Interviewer: The target is a protease inhibitor I42 family protein, possibly just one domain of it: MRRFLCCCIAAFGLSPNCWADKVLTQLEHQKTVVLKPKESLTVKLPTNPSTGYLWFLESSDTQADTLQLTQDWKFIPRDKNQRQPIGDTTWRFTAKQAGEVTLRFIYRKPWQGPEIEPLDIREYRLVVSEQG

The starting design is a 93-residue minibinder: QIPLESFDGEYISVAVIDVDDPDDEETILAAVAEYLREEGDDPTPLFLSEGDRQVVAFARVRGDRVDVLIVRQDRRGRITREPATLPLSAVEQ

Predicted structure:
């Protein structure tokens, strides 16, 4: 059994550690987002899997020193009671060392080869700054 | 490059499966078969259990077999597209 742990500790005047992630959606396409080391980021993209389309993260080995993927892709239906629910595909990242990373997500049918253009593309420029 | 089966068309089922081990093809295919027995050919995401990992399976009946495409993404962002098959008897009631 997996427990979701949300620690709310008030006895010593400590703030709750349930920080809200910065969230990027399709609306932030091509925007630059600044993170401090140890901050977390969620990317959340609308998806209708019943059409055969899924969002995929393009990988880059140069991203590992600056930004760590901490949650694999996960589809979360908006209404779990619908037979063909739309929802959101999510990823979670944690900022590490200062630097710049471009994240690129493509929306395509997984059986199509790379010669077929994706239906949609979302890109985000992330700047991790120690001046936080 | 091995060509993947096309799943375009109106009779594609889609299952979203929470798993502990996304490489356990036997467990994934058993979940797909159970889903198809219960839901038929409707494309519906399915939550089977709480898991850290998720796979998406596309399935469609082709003659006496069910073609399945299992889609995974690992922690490095790499995507695996694994074709598989089930006998039609596995999805009939």
């Amino acid at each position: 059994m997996r427990r979701f742990l949300c620690c709310c500790i008030a006895a010593f005047g400590l703030s709750p550690n349930c920080w809200a992630d910065k969230v990027l959606t399709q609306l932030e396409h091509q925007k630059t987002v600044v993170l401090k080391p140890k901050e977390s980021l969620t990317v959340k993209l609308p998806t209708n899997p019943s059409t055969g389309y899924l969002w995929f993260l393009e990988s880059s080995d140069t991203q590992a020193d600056t930004l760590q993927l901490t949650q694999d892709w996960k589809f979360i239906p908006r209404d779990k009671n619908q037979r063909q629910p739309i929802g959101d595909t999510t990823w979670r990242f944690t900022a590490k060392q200062a630097g710049e990373v471009t994240l690129r997500f493509i929306y395509r049918k997984p059986w199509q080869g790379p010669e077929i253009e994706p239906l949609d593309i979302r890109e985000y420029r992330l700047v991790v700054s120690e001046q936080g | 490059q091995i060509p993947l089966e096309s799943f375009d068309g109106e009779y594609i089922s889609v299952a979203v499966i929470d798993v502990d081990d996304p490489d356990d093809e036997e467990t994934i295919l058993a979940a797909v078969a159970e889903y198809l027995r219960e839901e038929g050919d409707d494309p519906t995401p399915l939550f089977l259990s709480e898991g850290d990992r998720q796979v998406v399976a596309f399935a469609r009946v082709r003659g006496d077999r069910v073609d399945v495409l299992i889609v995974r993404q690992d922690r490095r962002g790499r995507i695996t597209r694994e074709p598989a098959t089930l006998p039609l008897s596995a999805v009939e009631q």

Where does it sit?

Designer: Against target strands carrying L54, F56, K74 and F75, and nearby loops that include K109, P110 and W111. All structures and binding outcomes here are computed predictions, not measurements.

Interviewer: Each binder mutation is compared with the best design so far, the parent sequence. Is E5S affinity-enhancing, affinity-reducing or neutral?

Designer: Affinity-reducing, in the prediction. The loop glutamate only grazes target W111, and serine makes no lasting contact. However, binder D8 loses its salt bridge to target K109 and its packing against W111, so E5 may help position the loop.

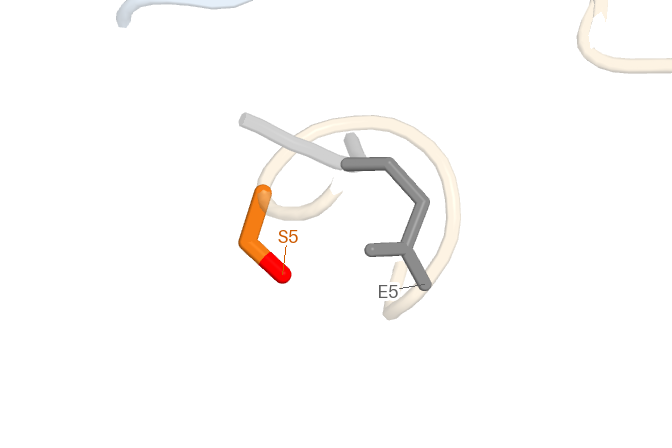
E5S is shown with the old side chain gray and the new one orange; target residues, blue in close-ups, are too distant to appear here. The close-ups each come from a single predicted structure, whose polar contacts are dashed; the text follows the consensus of the predictions, so the two can differ.

Interviewer: How do you rate R81M?

Designer: Most likely harmful to predicted binding. In strand 5, arginine rests against target P110 and hydrogen-bonds to its backbone. Methionine keeps the packing but cannot donate that bond, which may explain the drop. The salt bridge from binder R53 to target D72 also disappears.

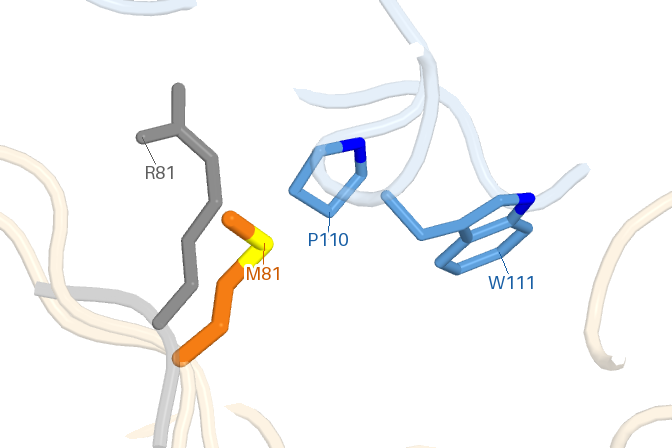
R81M is shown with target P110 and W111.

Interviewer: Would D18I make the binder better?

Designer: Probably not; modelled binding looks worse. The strand 1 aspartate brushes target K74, while isoleucine has no stable contact. Removing a negative charge near that lysine may cost some attraction.

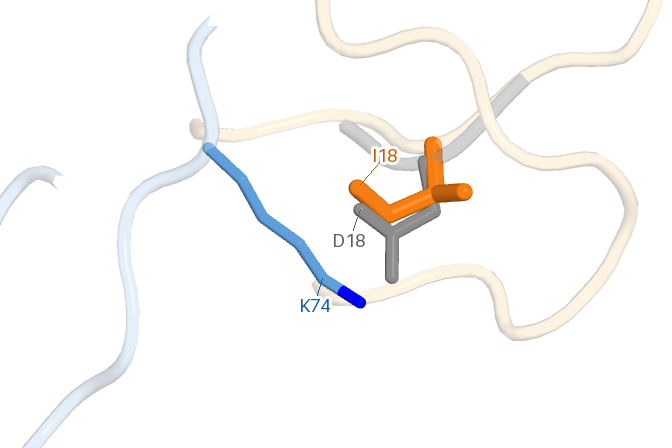
D18I is shown with target K74.

Interviewer: Does F58A leave binding unchanged?

Designer: No, predicted binding falls sharply. The phenylalanine in strand 3 spans target G52, L54, P110 and W111. Alanine reaches only W111, probably leaving a hollow in this largely hydrophobic patch.

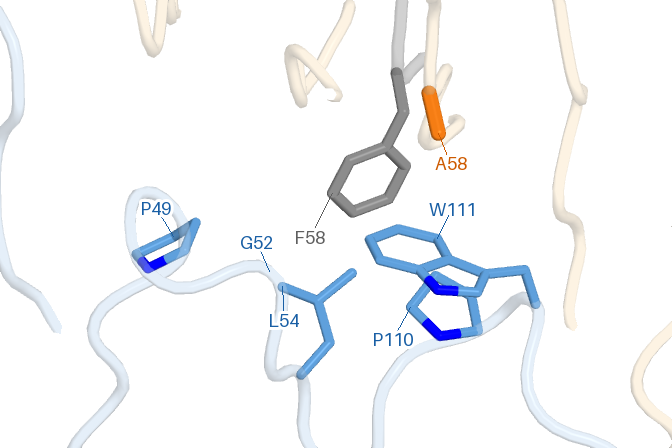
F58A is shown with target P49, G52, L54, P110 and W111.

Interviewer: What is the expected outcome of F58G?

Designer: Greatly diminished binding is expected. Glycine retains only a faint contact with target W111. The binder shifts, and its L4 and D8 stop packing against that tryptophan. Both F58 mutants suggest that the ring's bulk is needed.

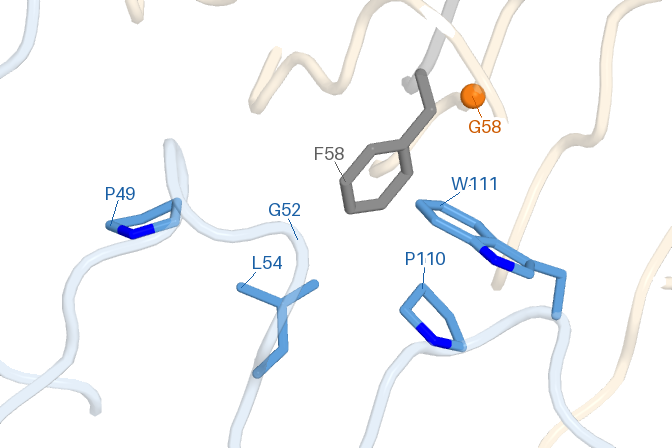
F58G is shown with target P49, G52, L54, P110 and W111.

Interviewer: What verdict would you give L4P?

Designer: Unfavourable; computed binding goes down. Either loop residue lies against target W111, but binder R53 loses target D72, and binder Q73 loses its hydrogen bond to target W91. Proline's constrained backbone may subtly alter the fit.

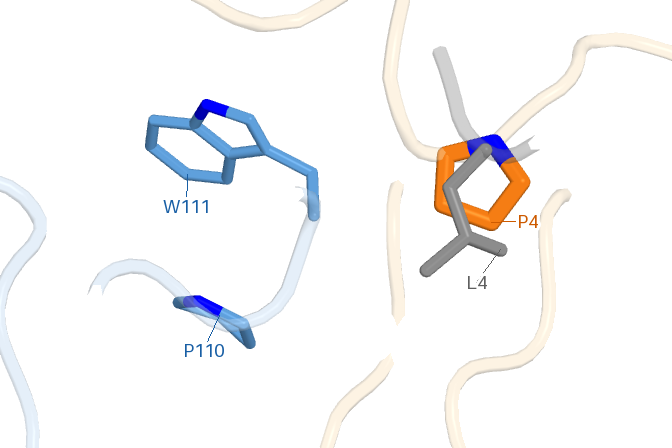
L4P is shown with target P110 and W111.

Interviewer: How would you classify G51E?

Designer: As strongly affinity-reducing, by prediction. The loop glycine's backbone hydrogen-bonds to target K74, which the new glutamate hardly reaches. Binder E50 takes over that bond, but binder Q73 loses its own to the backbone of target L57. Glycine may permit a turn that glutamate strains.

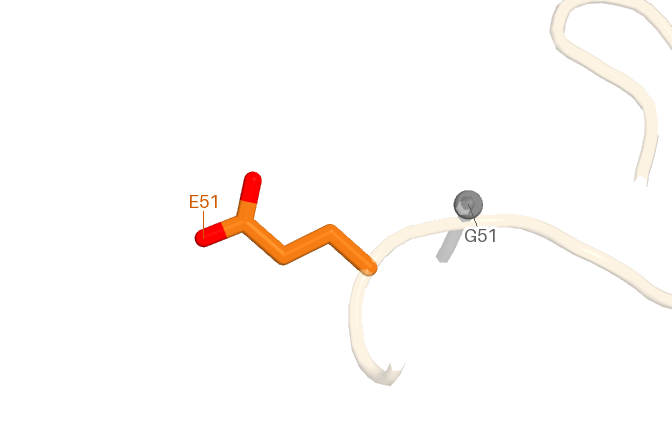
G51E is shown with no target residue near enough to draw.

Interviewer: How do you rate Q54R?

Designer: Very harmful to modelled binding. The strand 3 glutamine lies along target K74 and hydrogen-bonds to the backbone of target F75. Arginine contacts target W73 and K74 but loses that bond, and its positive charge probably repels the lysine. Binder G51 also lets go of K74.

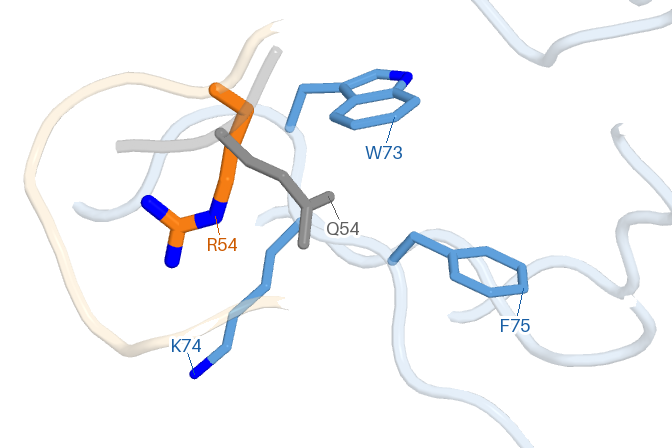
Q54R is shown with target W73, K74 and F75.

Interviewer: Would D74N improve the binder?

Designer: Probably not; it is predicted to bind worse. This strand 4 aspartate skims target L69 and D72, whereas asparagine holds neither. Binder F47 gains packing, but the bridge from binder R53 to target D72 and the bond from binder Q73 to target L57 go. The charge may help orient those binder side chains.

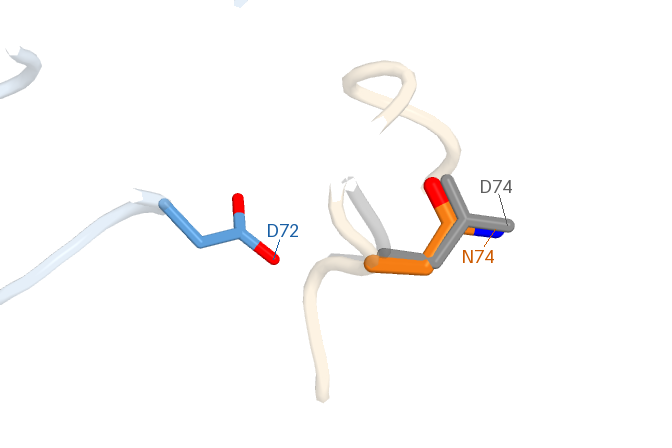
D74N is shown with target D72.

Interviewer: Does P83V leave binding unchanged?

Designer: No, predicted binding goes up, and this mutant replaces the starting design as the parent sequence. Neither residue at this strand 5 position keeps contact with the target. Elsewhere, binder Y11 gains hydrogen bonds to the backbone of target S50, T51 and G52. Valine suits strands better than proline, so the benefit may come through the fold.

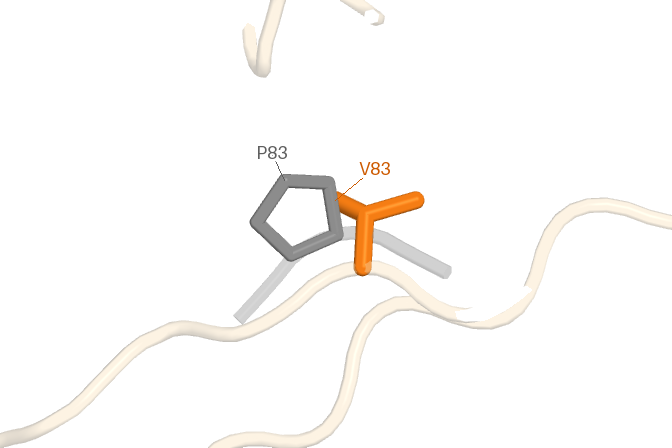
P83V is shown with no target residue within drawing range.

Interviewer: What outcome do you expect from L69I?

Designer: Much weaker binding is predicted. The binder's strand 4 leucine touches target P110 and W111, while isoleucine keeps only W111. Binder D8 and R53 lose contacts too. Branching closer to the backbone apparently fits poorly, despite the same size.

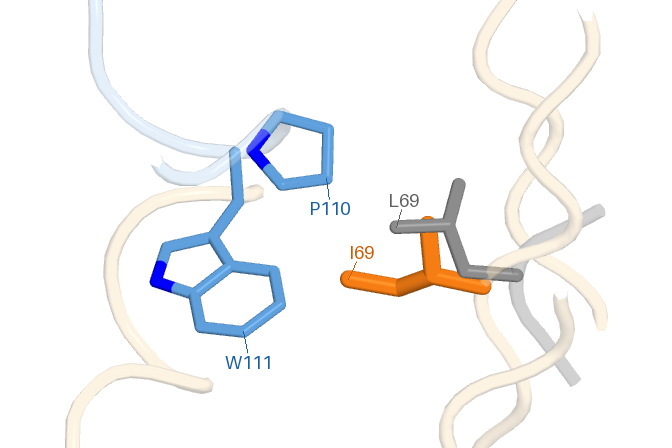
L69I is shown with target P110 and W111.

Interviewer: What is your verdict on L88R?

Designer: Neutral; computed binding is about flat. Neither side chain in this loop holds a target contact, which probably explains the tolerance. The mutation is not kept.

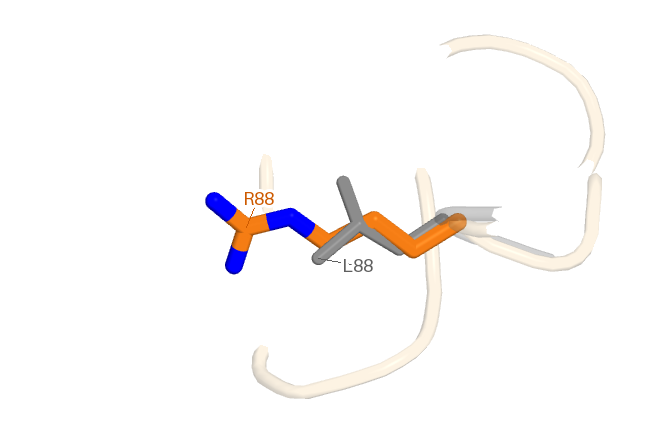
L88R is shown with no target residue close enough to appear.

Interviewer: How would you classify Q54Y?

Designer: Affinity-reducing, as modelled. Tyrosine packs against target W73 and K74 but gives up glutamine's packing and backbone hydrogen bond with target F75. Arginine loses that bond too, suggesting that it matters apart from any charge repulsion.

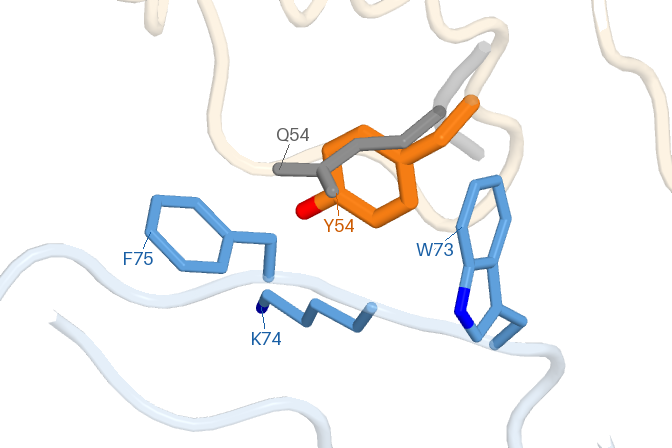
Q54Y is shown with target W73, K74 and F75.

Interviewer: How do you rate D8I?

Designer: Most likely very harmful, by the prediction. The loop aspartate forms a salt bridge with target K109, and both hydrogen-bonds to and leans on target W111. Isoleucine can make neither polar interaction and scarcely meets the ring, which probably accounts for the loss.

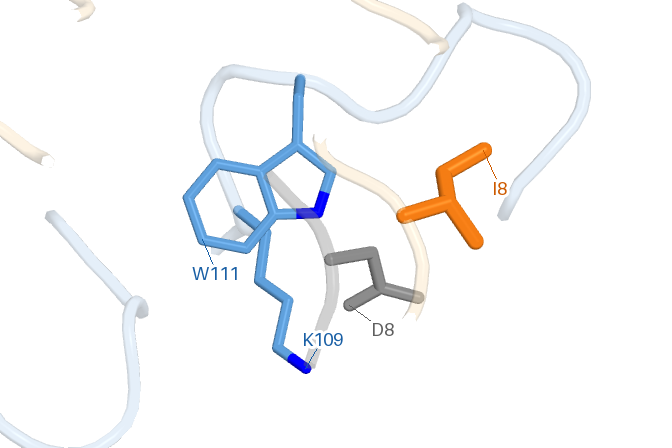
D8I is shown with target K109 and W111.

Interviewer: Would L4Y make the binder better?

Designer: Probably not; predicted binding looks worse. Tyrosine sits against target W111 as leucine does, and the contacts do not explain the decline.

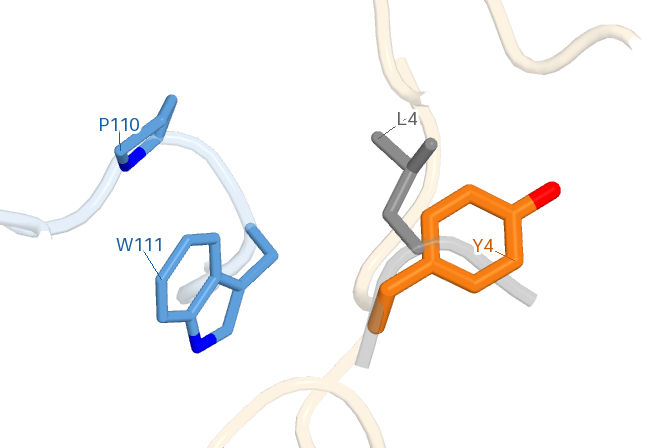
L4Y is shown with target P110 and W111.

Interviewer: Does V56F leave binding unchanged?

Designer: No, modelled binding goes down. The strand 3 valine touches target L54 and W73, and phenylalanine adds P49 and F75. Yet binder R53 loses target D72, and binder Q73 loses its bond to target W91. The larger ring may crowd neighbouring interactions apart.

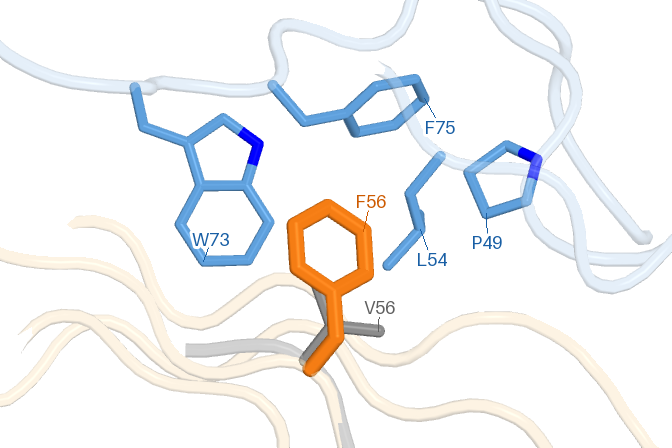
V56F is shown with target P49, L54, W73 and F75.

Interviewer: What is the expected outcome of T44V?

Designer: Improved binding is expected, so it joins P83V in the parent sequence. Neither residue in strand 2 has a lasting target contact, but the pose shifts. Binder Y11 trades its earlier hydrogen bonds for ones from its own backbone to target S50 and Q84, and binder V14 gains packing against S50. Replacing a hydroxyl with a methyl may change how the binder's sheet settles.

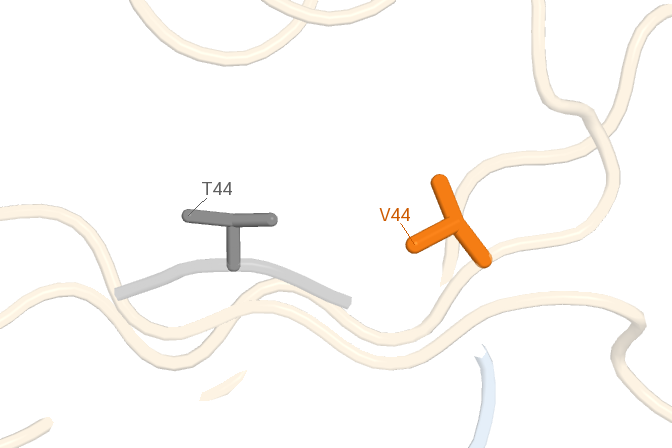
T44V is shown with the old binder laid onto the new pose and no target residue near enough to draw.

Interviewer: Which design comes out best overall?

Designer: T44V/P83V, predicted to bind far better than the start: QIPLESFDGEYISVAVIDVDDPDDEETILAAVAEYLREEGDDPVPLFLSEGDRQVVAFARVRGDRVDVLIVRQDRRGRITREVATLPLSAVEQ

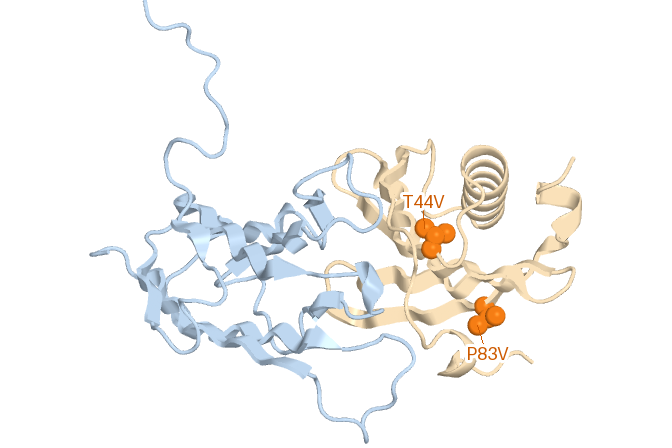
The whole final complex is shown with the target pale blue, the binder pale orange and the T44V/P83V side chains as orange spheres.

Interviewer: What does this target want from a binder?

Designer: Around target P110 and W111, the predictions favour closely fitted hydrophobic binder residues: the ring of F58 and leucines at 4 and 69. They also favour specific polar partners, with binder D8 meeting target K109 and W111, and binder R81 bonding to the backbone of target P110.

Along target W73 to F75, they favour a binder with glycine at 51, a neutral, hydrogen-bonding glutamine at 54 and a compact valine at 56. Away from direct contact, valines at binder strand positions 44 and 83 appear to help indirectly.

They disfavour shrinking the central aromatic residue, adding bulk at 56, changing the branching at 69, placing positive charge beside target K74, and swapping polar partners for hydrophobic side chains.